Designing a minibinder against a Corynebacterium CopG domain protein

The target is a ribbon-helix-helix protein CopG domain-containing protein from Corynebacterium.

Target sequence: MAMNLRLTPEIDEKLEALAAMDGASKQQVISQLISERFERVDAREFAERELNAFFDARQDLMERLRDI

Starting binder: SILEKAERSSESAREFLEAREELSQLLDELEEDKGLSPEDIAEKKRSLDRIEERVRNNPEMEEVREVVERGIAKIKEALSN

This is the structural model for those sequences.
């Protein structure tokens, strides 16, 4: 799907800088930013996923603490 | 509006990440201790209480408060042998 996106000079300059930093196209940067923002539209769901990952990464520690 | 809701959720997510970082530092300190002395455990429990109180009193964390409190409770339970 092709679309025409008109950005202010200020925003376009920032987007160009981000694309250079990531070694990516402007389209790739926009897609990633939209995806990241969408994942956080429901903050509770986001926090639930992050908390699960947080404890999954520390399973050994949590088991040791319980066994003390 | 959608934009206002998205802004609130983004701020709540940021506040959650900050709280998670505090909890991460606390657990890293516990992992580094060879022997968990009663004093060390009590200090960590007090730190958890301070984080929990801050979370409770921060209106920006409303959407994530229950999740963070559940995480804190899980750590407290593990420390209460």
């Amino acid at each position: 799907m092709a679309m025409n996106l008109r950005l202010t000079p200020e925003i376009d300059e920032k987007l160009e800088a981000l694309a250079a930093m990531d070694g990516a196209s402007k389209q790739q940067v926009i897609s990633q930013l939209i995806s990241e923002r969408f994942e956080r539209v429901d903050a509770r769901e986001f926090a639930e996923r992050e908390l699960n990952a947080f404890f999954d990464a520390r399973q050994d520690l949590m088991e040791r603490l319980r066994d003390i | 509006s959608i934009l206002e809701k998205a802004e609130r959720s983004s701020e709540s997510a940021r506040e959650f990440l900050e709280a998670r970082e505090e909890l991460s530092q606390l657990l890293d300190e516990l992992e580094e201790d060879k022997g968990l002395s009663p004093e060390d455990i009590a200090e960590k429990k007090r730190s958890l209480d301070r984080i929990e109180e801050r979370v409770r009193n921060n209106p920006e964390m409303e959407e994530v408060r229950e999740v963070v409190e559940r995480g804190i409770a899980k750590i407290k339970e593990a420390l209460s042998n």

Every structure and every effect on binding described here comes from computation, not experiment.

Round 1. The binder's serine 24 goes to tyrosine in helix 1, glutamate 63 to alanine in a loop, and glutamate 66 to isoleucine in helix 3. Predicted binding is weaker. In the starting design, Ser24 hydrogen-bonds to the target's Arg58 and Glu66 forms a salt bridge with target Arg44. Losing those polar pairings may matter, but the variant cannot be placed reliably on the target.

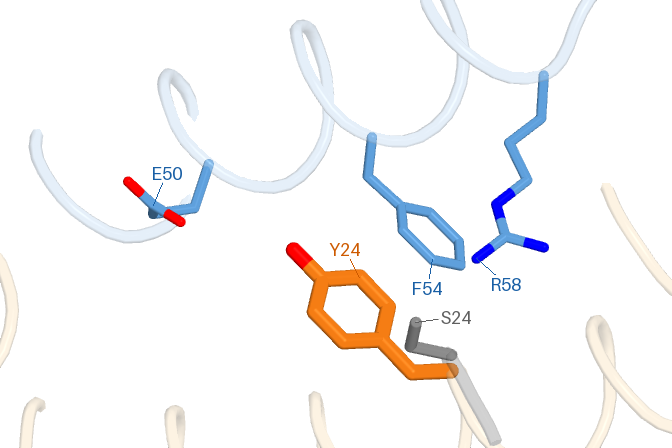
Serine 24 to tyrosine near target Glu50, Phe54 and Arg58, with the old side chain gray, the new one orange and target residues blue. These views use one predicted model apiece and draw its polar contacts as dashes; the text goes by what most predictions agree on, which may be fewer bonds.

Round 2. Arginine 20 to lysine and leucine 23 to isoleucine, both in helix 1, accompany glutamate 63 to tryptophan. The modelled interaction gets much weaker. Arg20 and Leu23 both rest on target Phe54 in the baseline, and Arg20 also pairs with target Glu50. With no dependable pose, the conservative swaps cannot be separated from the bulky tryptophan.

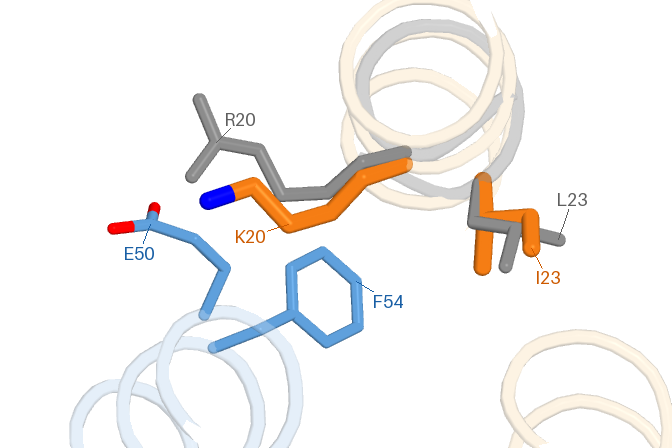
Arginine 20 to lysine and leucine 23 to isoleucine, overlaid on the earlier pose by target Glu50 and Phe54.

Round 3. Alanine 13 to glutamate, in helix 1, joins leucine 23 to tyrosine and glutamate 66 to tyrosine. Predicted binding is far weaker. Ala13 sits against target Arg40 and Phe46 in the baseline. A new acid could be unwelcome near the target's Asp42, though the pose is too uncertain to tell.

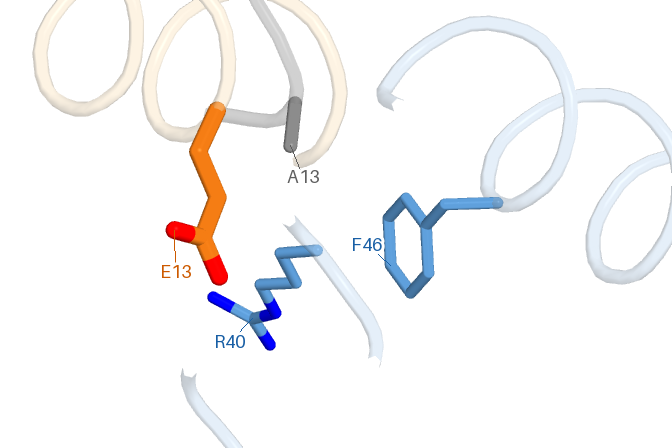
Alanine 13 to glutamate, overlaid on the earlier pose by target Arg40 and Phe46.

Round 4. Alanine 13 goes to lysine. The modelled interaction gets stronger, and this becomes the baseline. Lys13 keeps the contact with target Phe46, gives up Arg40, lies along Asp42 and Ala43, and forms a salt bridge with Asp42. Lysine probably suits the spot because its hydrocarbon stem can pack while its charged tip reaches the acid.

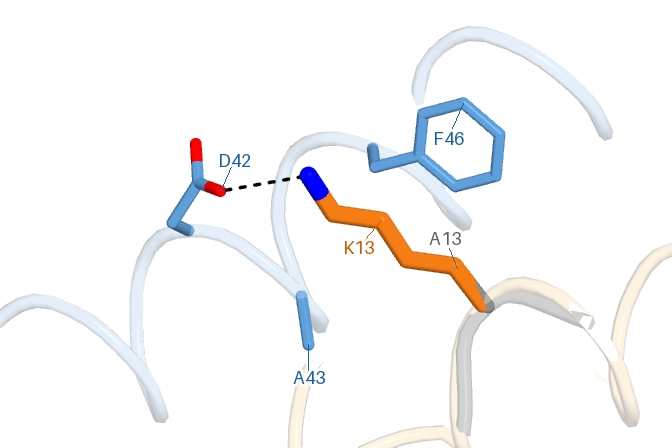
Alanine 13 to lysine by target Asp42, Ala43 and Phe46, with the old binder laid onto the new pose.

Round 5. Serine 9 to leucine and leucine 17 to lysine change helix 1, alongside glutamate 62 to leucine in a loop. Predicted binding becomes much weaker. Positions 9 and 17 still touch target Glu39 and Phe46 respectively, and position 62 remains without a steady partner. Lys17 may bring an unfavorable charge to a nonpolar patch, and the binder's Phe16 loses target Leu51.

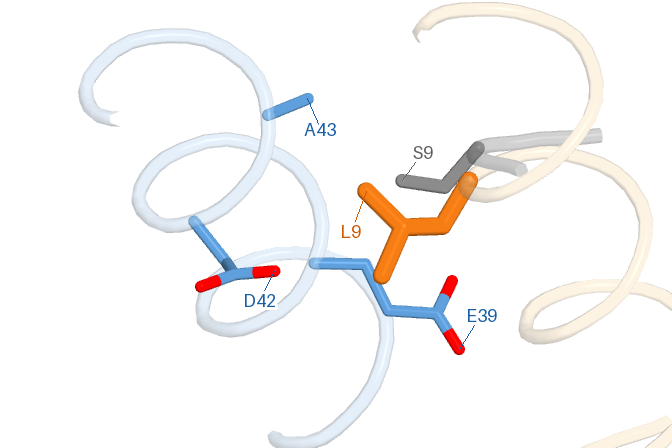
Serine 9 to leucine beside target Glu39, Asp42 and Ala43.

Round 6. Arginine 20 goes to leucine, glutamate 31 to aspartate in helix 1, and lysine 74 to methionine in helix 3. Predicted binding is stronger, and all three carry forward. Leu20 loses the salt bridge to target Glu50 but packs against it and Phe54, while Met74 takes over the contact with target Phe55. Asp31 stays on target Leu61 and gains a salt bridge to Arg64, though the binder's Asp28 loses one to Arg58. Nonpolar side chains plausibly suit the two rings, but no mutation can take sole credit.

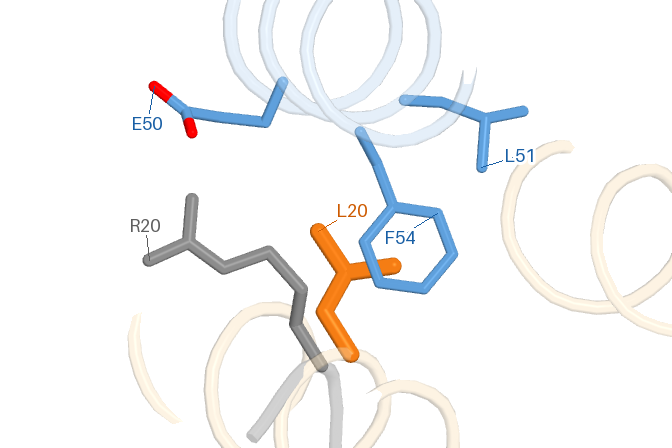
Arginine 20 to leucine beside target Glu50, Leu51 and Phe54.

Round 7. Lysine 34 goes to glycine in a loop. The modelled interaction is essentially unchanged, so the baseline stays. Neither residue keeps a steady contact with the target, which likely explains the tolerance.

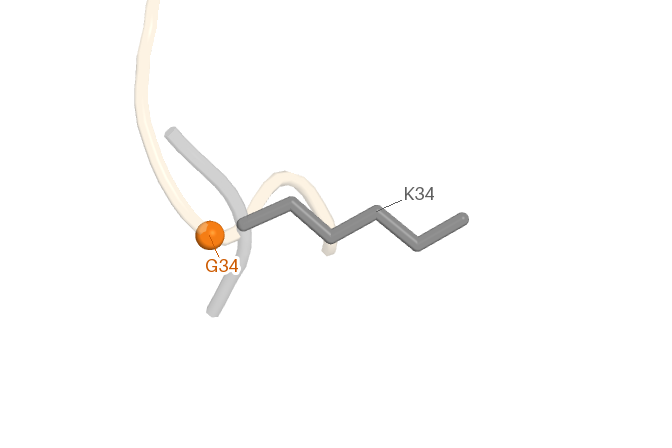
Lysine 34 to glycine, with no target residue close enough to draw.

Round 8. Phenylalanine 16 to histidine, in helix 1, comes with glycine 71 to asparagine and leucine 79 to isoleucine in helix 3. The modelled interaction gets far weaker. In the baseline, Phe16 lies on target Ala47 and Glu50, Gly71 grazes Leu51 and Phe55, and Leu79 meets Leu65. Added polarity could disturb these largely nonpolar sites, but no trustworthy pose emerges.

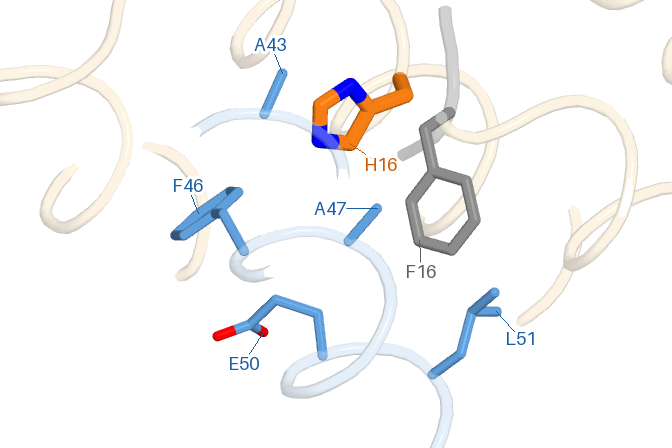
Phenylalanine 16 to histidine among target Phe46, Ala47, Glu50 and Leu51.

Round 9. Valine 64, in a binder loop, goes to tryptophan. Predicted binding is much weaker. Trp64 retains valine's contacts with target Ala43 and Ala47 and adds Phe46. However, the binder's Ser9 loses its hold on target Glu39, and Lys13 no longer packs on Asp42. The large ring may be nudging helix 1 out of place.

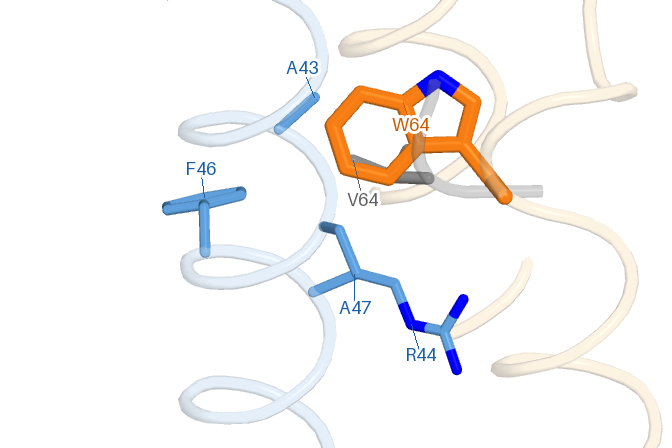
Valine 64 to tryptophan near target Ala43, Arg44, Phe46 and Ala47.

Round 10. Lysine 13 goes to isoleucine, leucine 20 to tyrosine and methionine 74 to histidine. The modelled interaction weakens. Tyr20 keeps leucine's partners, and His74 adds target Met62 to Phe55. Ile13 still covers target Ala43 and Phe46 but cannot form the Asp42 salt bridge, a plausible cost given round 4.

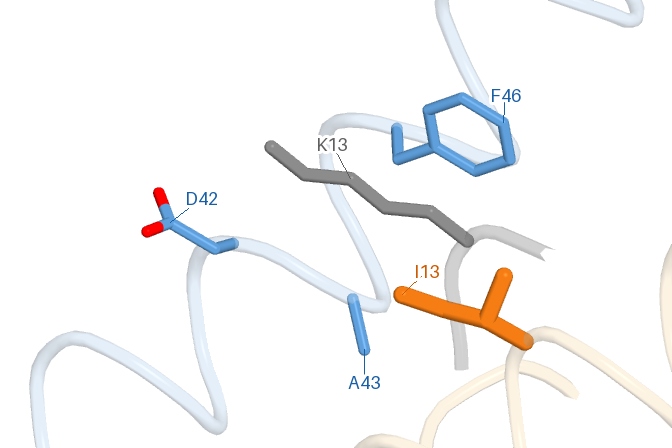
Lysine 13 to isoleucine by target Asp42, Ala43 and Phe46.

Round 11. Phenylalanine 16 to methionine comes with glutamate 66 to methionine and methionine 74 to arginine. Predicted binding turns out far weaker. Met16 keeps target Ala47 but loses Glu50, Arg74 returns a charge to target Phe55, and position 66 has no steady partner before or after. The binder's Lys5 and Ser9 also lose polar links to target Glu36 and Glu39, so the cost may be shared.

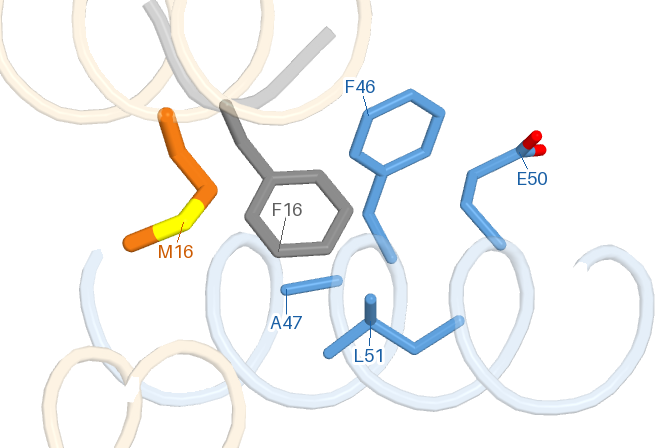
Phenylalanine 16 to methionine among target Phe46, Ala47, Glu50 and Leu51.

Round 12. Glycine 71 goes to phenylalanine. The modelled interaction gets much weaker. Glycine only brushes target Leu51 and Phe55, and the variant has no reliable pose. Together with round 8, this suggests there is little room for a side chain here.

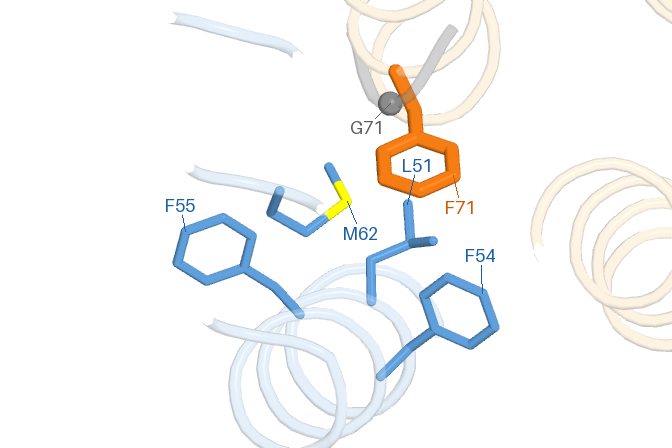
Glycine 71 to phenylalanine near target Leu51, Phe54, Phe55 and Met62.

Round 13. Leucine 17 goes to phenylalanine, leucine 20 to tryptophan and, in helix 3, valine 67 to tryptophan. Predicted binding is weaker. Phe17 loses target Glu50, Trp20 gains Leu51, and Trp67 trades Leu51 for a hydrogen bond to the Arg44 backbone. The binder's Lys5 and Arg70 lose salt bridges to target Glu36 and Glu48, perhaps because the added bulk disturbs the fit.

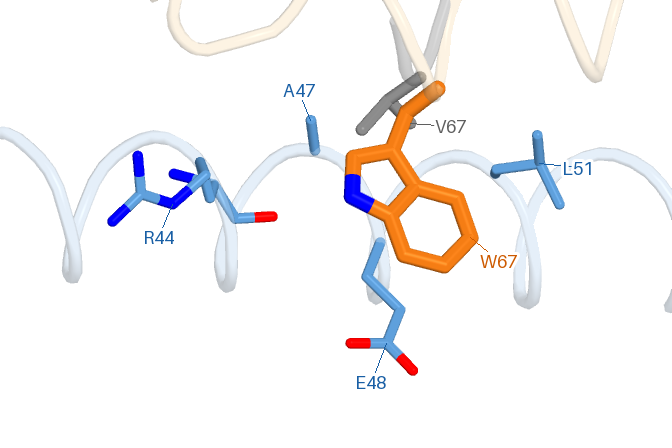
Valine 67 to tryptophan beside target Arg44, Ala47, Glu48 and Leu51.

Round 14. Lysine 5 to alanine and alanine 6 to arginine, early in helix 1, join glutamate 63 to proline. The modelled interaction gets stronger, giving a new baseline. Positions 5 and 63 give up salt bridges to target Glu36 and Arg40, but Ala5 nestles against target Ser35, Glu36 and Glu39, and Arg6 packs on Glu39. The binder's Ser1 and Ile2 gain backbone hydrogen bonds with target Gln32, and Ile2 reaches Ser31. A smaller residue 5 may let the helix tip settle closer, though the mutations are not tested separately.

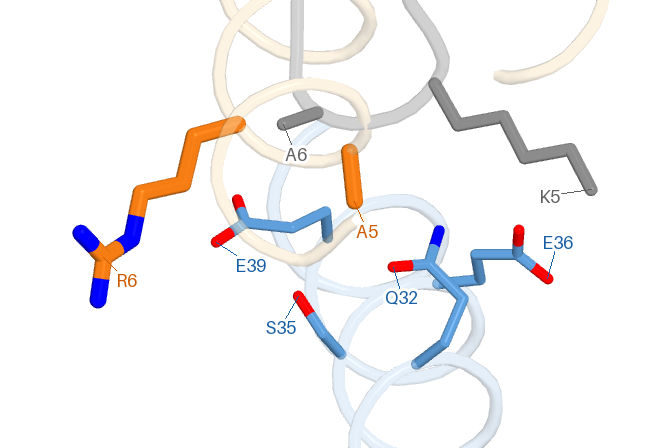
Lysine 5 to alanine and alanine 6 to arginine by target Gln32, Ser35, Glu36 and Glu39.

Round 15. Alanine 5 goes to arginine, valine 64 to isoleucine and leucine 79 to serine. Predicted binding weakens. Ile64 keeps valine's partners, but Arg5 has no steady contact and Ser79 loses target Leu65. The binder's tip also lets go of target Ser31 and Gln32, consistent with a preference for a small residue 5.

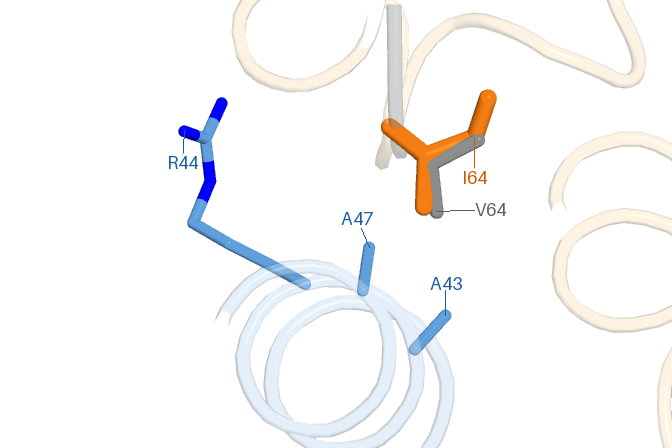
Valine 64 to isoleucine near target Ala43, Arg44 and Ala47.

Round 16. Serine 24 to glycine comes with glutamate 77 to aspartate and serine 80 to aspartate in helix 3. Predicted binding holds about level, and the baseline stands. Gly24 loses the hydrogen bond to target Arg58, Asp77 loses the salt bridge to Arg66, and position 80 still has no steady partner. New packing by the binder's Leu27 and Ala78 may compensate.

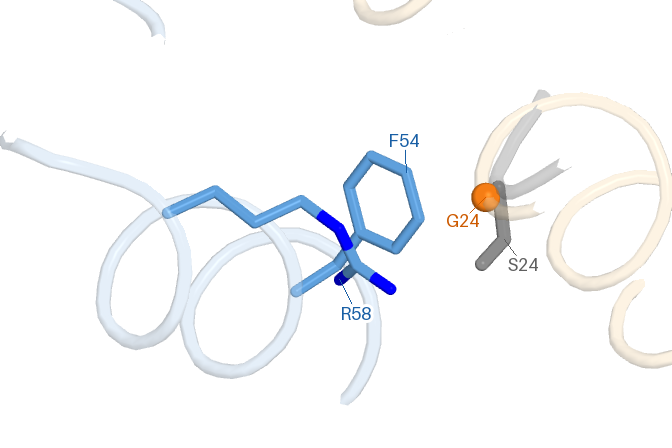
Serine 24 to glycine beside target Phe54 and Arg58.

Round 17. Aspartate 31 goes to asparagine. The modelled interaction stays about the same, and the mutation is not kept. Asn31 still meets target Leu61 and replaces the Arg64 salt bridge with a hydrogen bond, so the charge seems dispensable.

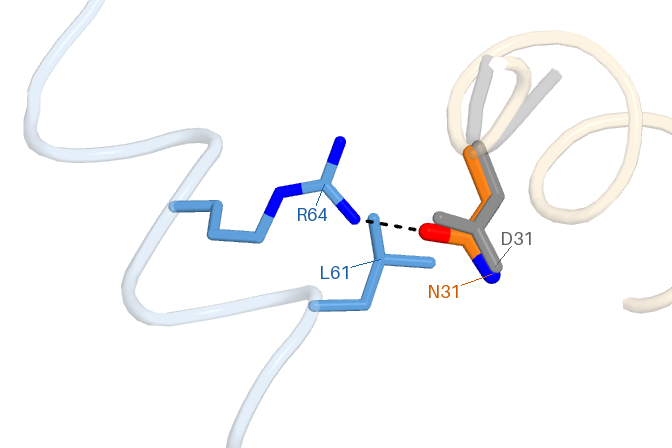
Aspartate 31 to asparagine beside target Leu61 and Arg64.

The best design comes from round 14 and includes the mutations from rounds 4 and 6. Its predicted binding is far stronger than the starting binder's, with a confidently modelled interface.

Final binder: SILEARERSSESKREFLEALEELSQLLDELDEDKGLSPEDIAEKKRSLDRIEERVRNNPEMEPVREVVERGIAMIKEALSN

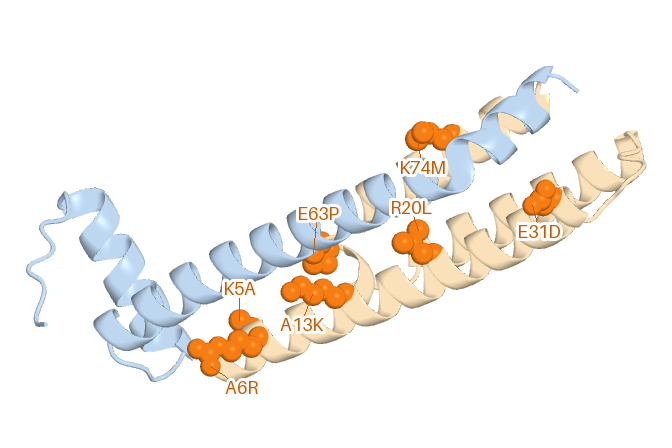
The final complex, with the target pale blue, the binder pale orange and side chains that differ from the start as orange spheres.

The predictions favor a binder that covers the target's Phe46, Ala47, Leu51, Phe54, Phe55, Leu61 and Leu65 with nonpolar side chains. Here those come from the binder's Phe16, Leu17, Leu20, Leu23, Leu27, Val64, Val67, Met74, Ile75 and Leu79. Lysine at binder position 13, paired with target Asp42, is the clearest single predicted gain. Alanine at binder position 5, alongside Arg6, appears to help the helix tip reach target Gln32, while position 31 accepts either aspartate or asparagine opposite target Arg64.

The predictions argue against extra bulk, especially tryptophan at binder position 64 and phenylalanine in place of Gly71. Less certainly, since these mutations come in groups, they disfavor replacing the binder's Phe16, putting large aromatics at 20 or 67, and placing positive charges at 17 or 74, where the target presents phenylalanine rings.